# Redesigning a minibinder against a YhbY family RNA-binding protein

Target, a YhbY family RNA-binding protein from Candidatus Kinetoplastibacterium: MYNTESKNQKHDKLKINSHKLKPIVTISYKGFTLPVHKEIDVALNAHELIKIKINIKEKTEKNEIVDKICNDLNCTLIKSIGRVIVIYRENI

Starting design, an 88-residue minibinder: HHKLTEEERKEFKKLVKEVEEINKKFKKIAKKYPEELKKKKELWDLFLDLFIEAKKERDLDAMEIVARILKRMLKRAEKKFGKAELNQ

The two are predicted to dock like this:
Amino acid sequence: MYNTESKNQKHDKLKINSHKLKPIVTISYKGFTLPVHKEIDVALNAHELIKIKINIKEKTEKNEIVDKICNDLNCTLIKSIGRVIVIYRENI
Amino acid sequence: HHKLTEEERKEFKKLVKEVEEINKKFKKIAKKYPEELKKKKELWDLFLDLFIEAKKERDLDAMEIVARILKRMLKRAEKKFGKAELNQ
């Protein structure tokens, strides 16, 4: 009983934690506009670690937007998973 | 599943061990200062989830970035609350 539950608890614990970080900001086909820039800045100030969904199909354009986000907002790209990126900016 | 070189396997194991060690240290401090570190612990747990996901994917770059952030977070917590421990 304990051995089975302990094994399952370890797997469930890891799985549960991985579901908490949700996309907060979406970048549409209109791109990285000034309103979107402000929205991301506000989200980074509030949460430090956020997901951004980038609904842009062309990979070169997506990568340029990601570079511009990180440079303009002084944040760090952690991961890129399909159309979602994870970025971080520490609040001091 | 990604195949790791010999050098990458060594770095993978090193990063896993480092994160396990610093997680023990951070949880010790967070247990002593639960209210003061509540938000930092939430952020810590999110980064730990990202590290675990990167580990499963064998994404060494993401593992390294997250490990460096976790180390910096721990050092700041030790600096801010380590003085309080000495005075107690």

The site spanned target strands bearing hydrophobic L49, I78, V86 and Y88, charged neighbors such as E48, K51, K79 and E90, and a helix and loop around L14 and H19. Below, residues belong to the binder unless labeled as the target's.

The binder's second helix supplied most of the initial contacts. L43, F47 and L50 gathered around target L49, I52 rested against target L14, and E57 formed a salt bridge with target K79. From the third helix, I69 met target Y88 and R76 paired with target E90.

All structures and effects described here come from computer predictions, not from measurements. Each variant was made from, and compared with, the best design so far, called the working design.

## 1. F47L, A62D, I65F, I69F

With F47L, A62D, I65F and I69F, the binder was predicted to bind far worse. No reliable complex emerged. F47 and I69 had both leaned on target Y88, so reshaping them together may have spoiled the fit, though the other substitutions could share the blame.

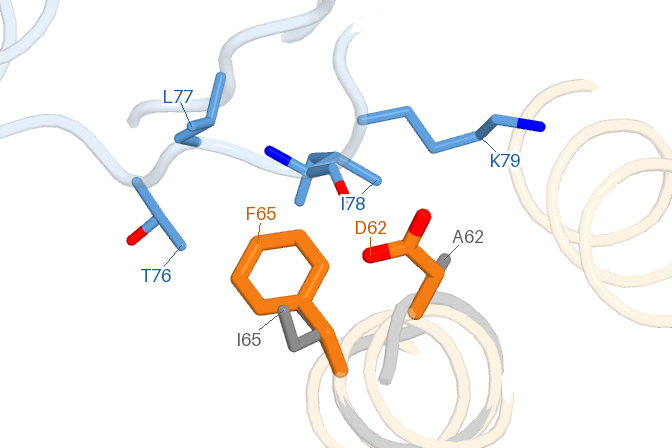
I65F and A62D overlaid on the earlier pose near target T76, L77, I78 and K79, with old side chains gray, new ones orange and target residues blue. These views use one predicted model apiece and draw its polar contacts as dashes; the discussion ignores those that don't recur across predictions.

## 2. A54I, A62I, I69L

A54I, A62I and I69L made a much poorer predicted binder. L69 still reached target Y88, but the binder shifted and I52 left target L14. The two alanines had grazed target K79, and bulkier isoleucines there may have forced the move.

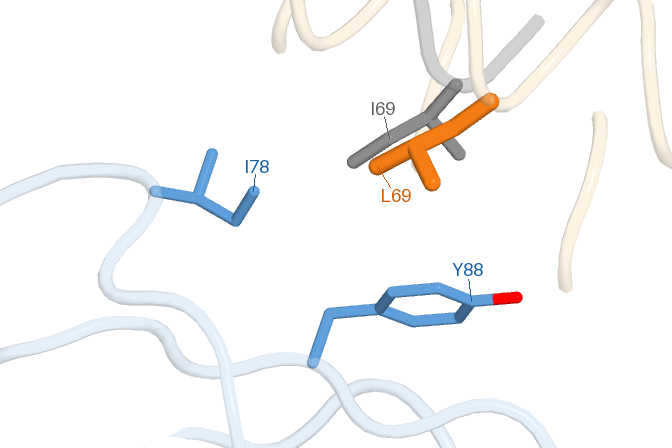
I69L beside target I78 and Y88.

## 3. L46Y, L50Y, I69L, R76F

The variant carrying L46Y, L50Y, I69L and R76F was predicted to bind much worse. Its placement was too uncertain to read contacts from. L50 had nestled against target L49 and V86, with L46 nearby, and two tyrosines may have crowded that patch.

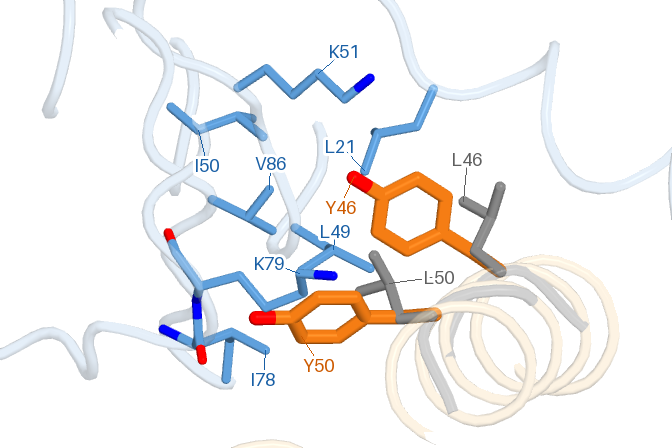
L50Y and L46Y overlaid on the earlier pose near target L21, L49, I78 and V86.

## 4. I52V

I52V alone left predicted binding about the same. Valine, one carbon smaller, lay against target D12 instead of L14. Isoleucine's particular fit there seemed dispensable.

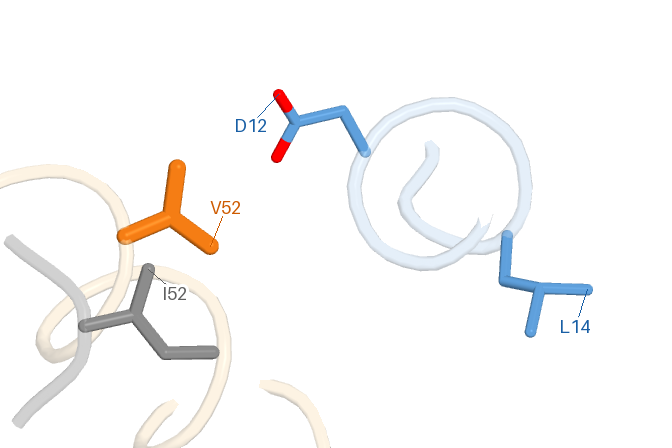
I52V with target D12 and L14.

## 5. L43I, D49N, R72S

Together, L43I, D49N and R72S gave a poorer predicted binder. N49 hydrogen-bonded to the backbone of target N17, but position 43 slid from target L49 to E48, and E57 lost its salt bridge to target K79. Gains elsewhere, including a bridge from K40 to target E48, apparently did not compensate.

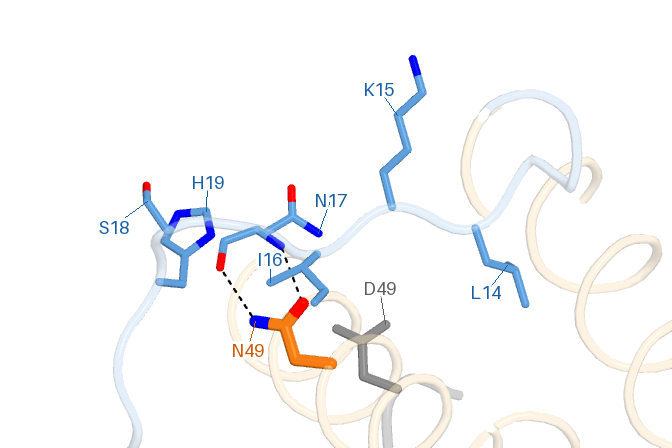
D49N beside target I16, N17 and S18.

## 6. R76D

Reversing a charge with R76D produced about as good a predicted binder. A salt bridge to target E90 gave way to two negative charges close together. That tolerance suggested the pair contributed little, perhaps because water screened it.

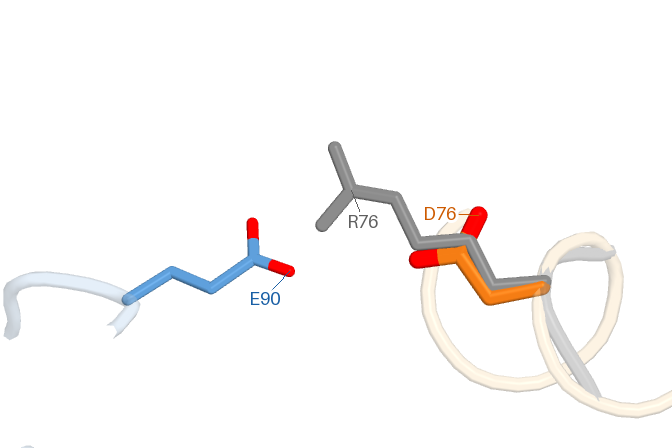
R76D near target E90, with the old binder overlaid on the new pose.

## 7. K39R, L46Q, I52V, A54S

The combination of K39R, L46Q, I52V and A54S was predicted to bind better and became the working design. R39 donated a hydrogen bond to the backbone of target A46, and the hydroxyl of S54 bonded to target K79, which alanine's side chain could not do. F47 and L50 also gained packing against target I78.

Q46, like the leucine before it, only skimmed the target, while V52 had no lasting contact. Since I52V had been neutral alone, the other substitutions probably drove the gain, but none could be singled out.

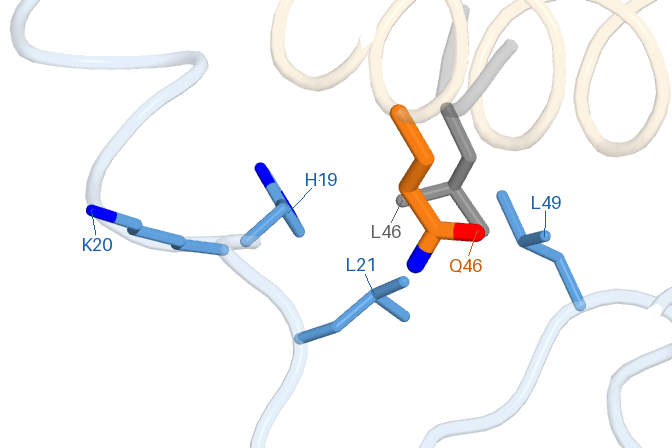
L46Q near target H19, K20, L21 and L49.

## 8. L43I, F47V, I69P

L43I, F47V and I69P yielded a far poorer predicted binder. The model found no dependable arrangement. All three original residues had covered the hydrophobic patch of target L49, I78 and Y88. Valine offered less surface than phenylalanine, and proline, lacking a backbone NH, may have disrupted the third helix.

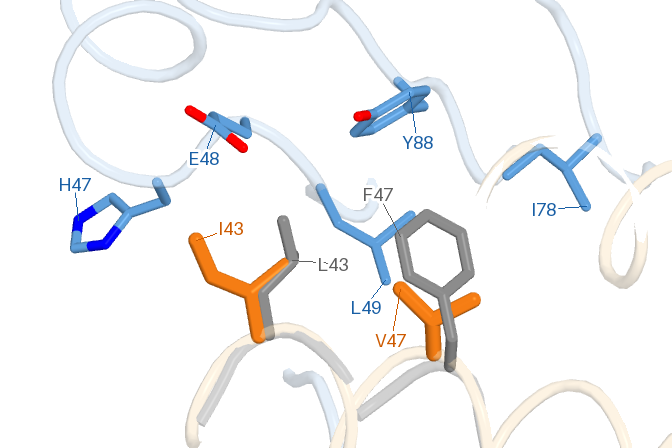
L43I and F47V overlaid on the earlier pose near target E48, L49, I78 and Y88.

## 9. E85D

After E85D, predicted binding was essentially unchanged. The substitution shortened an acidic side chain near the binder's end, and neither version engaged the target.

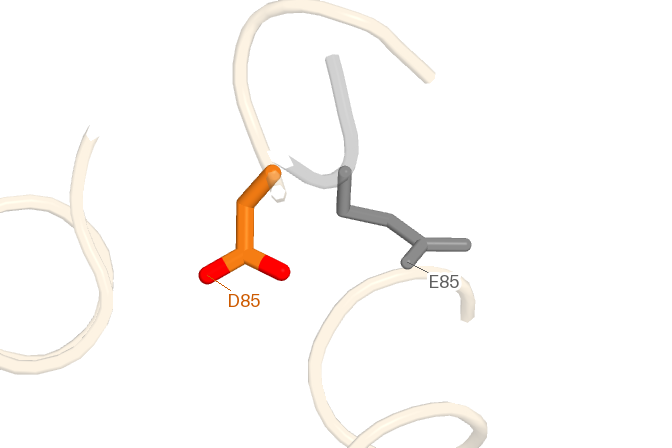
E85D, with the old binder overlaid on the new pose and no target residue close enough to draw.

## 10. F47I

With F47I, the design was predicted to bind about equally well. Isoleucine kept target Y88 but let go of target L49 and I78, and the binder repositioned. An aromatic ring therefore seemed optional when a sizable hydrophobic side chain remained. The working design kept F47.

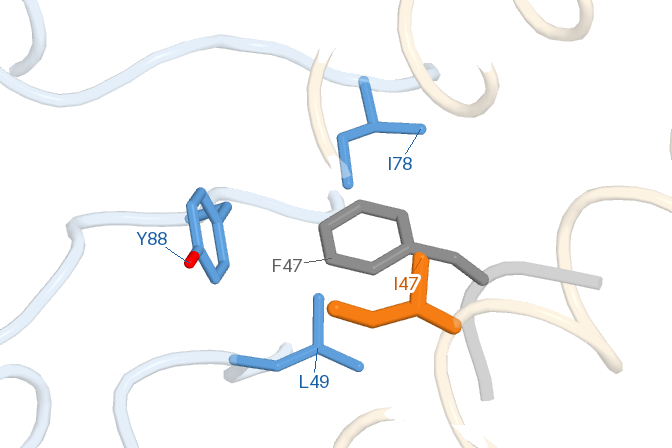
F47I with target L49, I78 and Y88.

## 11. L48N, D49L, E53M

Introducing L48N, D49L and E53M made a poorer predicted binder. Position 49 lost its packing against target I16, and M53 merely brushed target I81. As the binder moved, S54 lost its hydrogen bond to target K79, although D59 picked up a salt bridge there. The new hydrophobic side chains seemingly found little to bury themselves against.

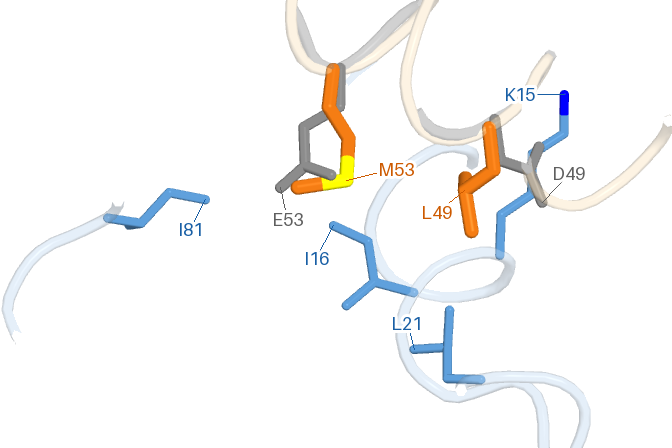
D49L and E53M near target K15, I16, L21 and I81, with the old binder overlaid on the new pose.

## 12. K40R, L50V, K56E

K40R, L50V and K56E gave a better predicted binder, and all three were carried forward. R40 formed a salt bridge with target E48, which lysine had only grazed. V50 touched less of the target than leucine had, and E56 made no persistent contact.

The unchanged E53 now bridged to target K51 and K79, while the S54 hydrogen bond and F47's contact with target I78 disappeared. A smaller residue at 50 may have let the helix settle into better charge pairing, though its effect was not isolated.

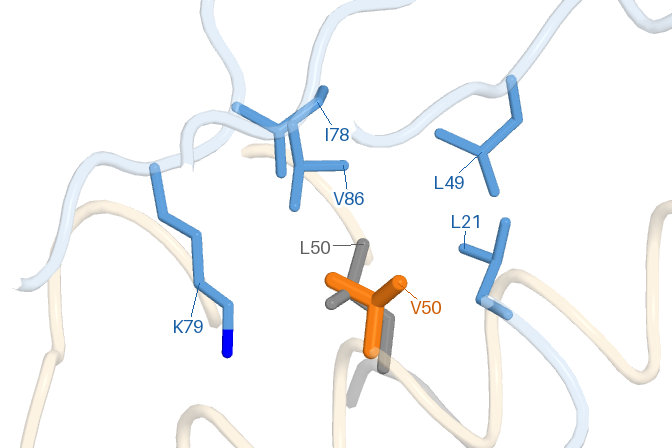
L50V among target L21, L49, I78, K79 and V86.

## 13. K71N

K71N made no appreciable difference to predicted binding. Neither side chain held on to the target. Elsewhere, K24 came near the like-charged target K13, with no evident cost.

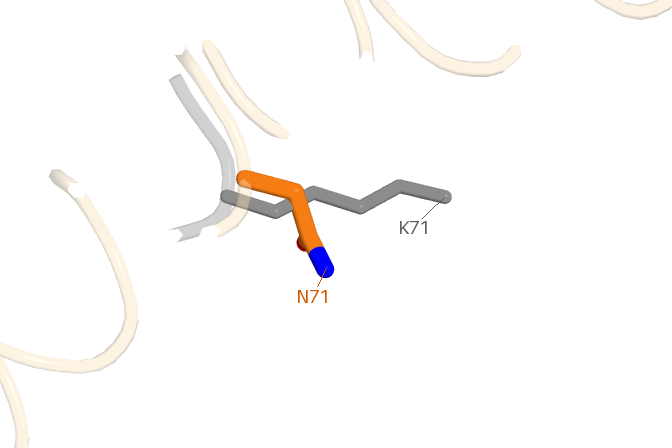
K71N, with no target residue close enough to draw.

## 14. E20R

The E20R variant was predicted to bind about as well as the working design. Both residues lay against target L14. Glutamate and arginine each have a nonpolar stem, which may have mattered more here than the charge at the tip.

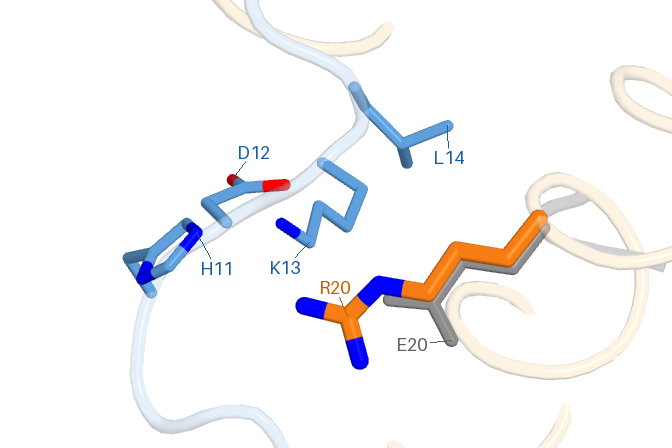
E20R near target H11, D12, K13 and L14.

## 15. N23L, F47E, I65V

A far poorer predicted binder resulted from N23L, F47E and I65V. It could not be placed with confidence. F47 had covered target L49 and Y88, where burying a carboxylate would be costly. That made F47E a plausible culprit, though I65V also trimmed a residue that had rested on target I78.

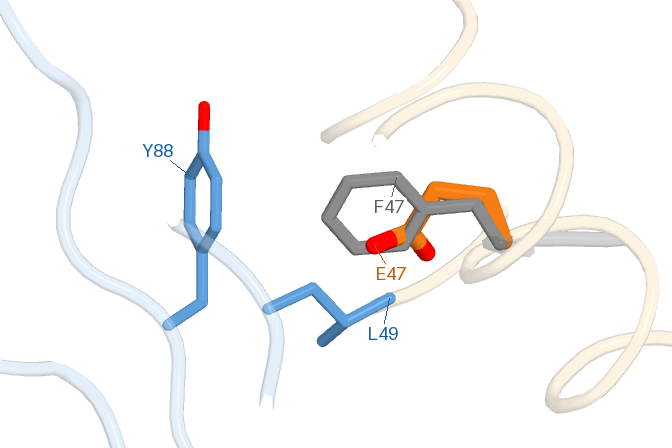
F47E overlaid on the earlier pose beside target L49 and Y88.

## 16. D49G

With D49G alone, the binder was predicted to bind better, making this the working design. Aspartate had pressed against target I16 and K20, whereas glycine only skimmed target S18 and H19. Its neighbors gained instead: D45 made a backbone-to-backbone hydrogen bond with target H19, Q46 packed against that histidine, and L48 met target S18.

Removing the side chain probably let the helix approach the target's loop more closely. Asparagine and leucine, tried here in poorer variants, would not have freed that space.

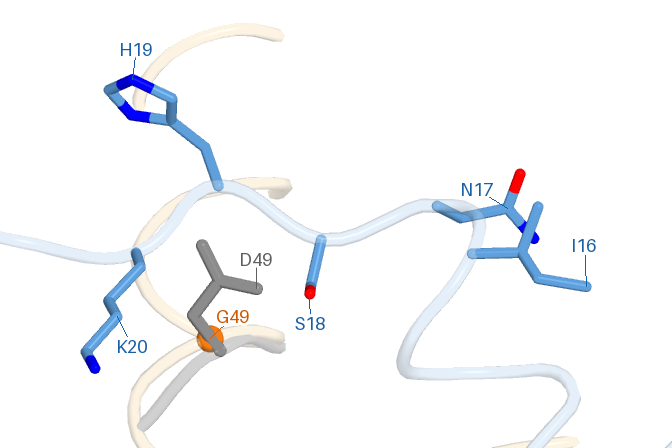
D49G beside the target stretch from I16 to K20.

## 17. D45L, F47Q, D59E

Combining D45L, F47Q and D59E gave a design predicted to bind far worse. No trustworthy complex was obtained. D45 had bonded through its backbone, which leucine could in principle also do, so suspicion fell more on polar glutamine facing target L49 and Y88.

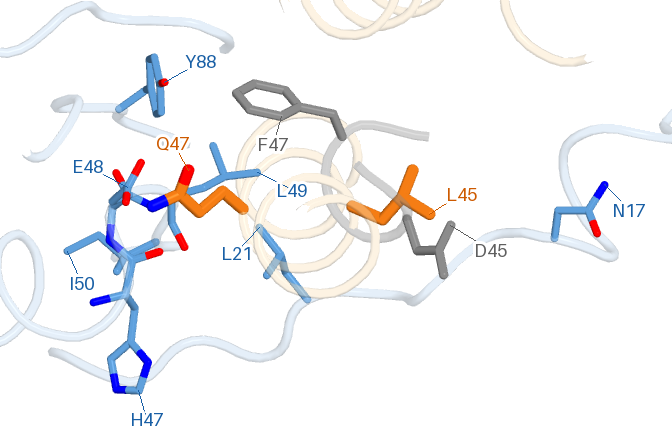
F47Q and D45L overlaid on the earlier pose near target N17, L21, L49 and Y88.

## 18. N23H, V50Y, K55R

N23H, V50Y and K55R produced a poorer predicted binder. H23 kept the contact with target L14, and R55 kept the salt bridge to target D12. Y50 reached beyond target V86 to I78 and K79, but D45's backbone bond to target H19 and L48's contact with target S18 vanished. Tyrosine may have wedged the helix away from the loop.

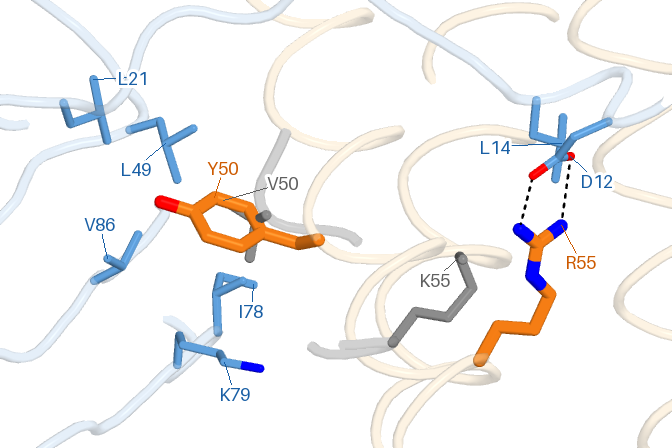
V50Y and K55R with target D12, L14, I78, K79 and V86.

## The final design

Variant 16 was the best overall, with a confidently modelled interface, and was predicted to bind far better than the start. It carried K39R, K40R, L46Q, D49G, L50V, I52V, A54S and K56E.

Final sequence: HHKLTEEERKEFKKLVKEVEEINKKFKKIAKKYPEELKRRKELWDQFLGVFVESKEERDLDAMEIVARILKRMLKRAEKKFGKAELNQ

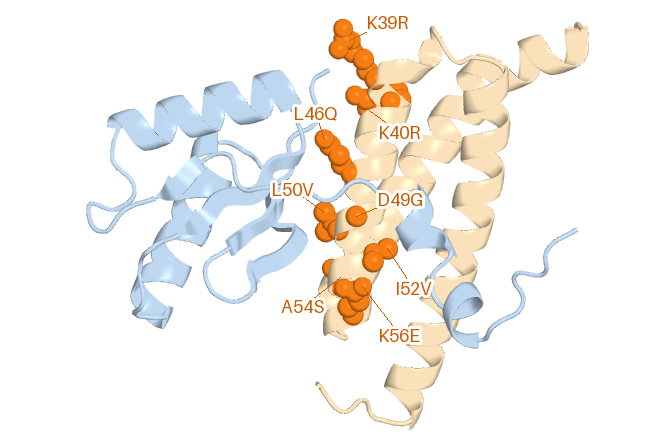
The whole final complex, with the target pale blue, the binder pale orange and side chains that differ from the start as orange spheres.

## What this target wants from a binder

The predictions favored hydrophobic cover for target L49 and Y88, supplied by L43, F47 and I69. Isoleucine could stand in at 47, but variants with a polar residue there, or any replacement of I69, fared badly, always alongside other substitutions. A second cluster, including V19, F51 and V52, enclosed target L14.

In the middle of the second helix, the predictions favored small residues: glycine at 49, the only gain traced to a single substitution, and valine at 50, against target V86. These seemed to leave room for D45, Q46 and L48 to meet the target's loop.

Complementary charges surrounded this core. R40 paired with target E48, E53 with target K51 and K79, K55 with target D12, E56 with target K15, and E57 with target K79. Charge mattered little at 20 and 76. Overall, the predictions argued against bulk at 49 and 50, polarity at 47, and reshaping several hydrophobic contacts at once.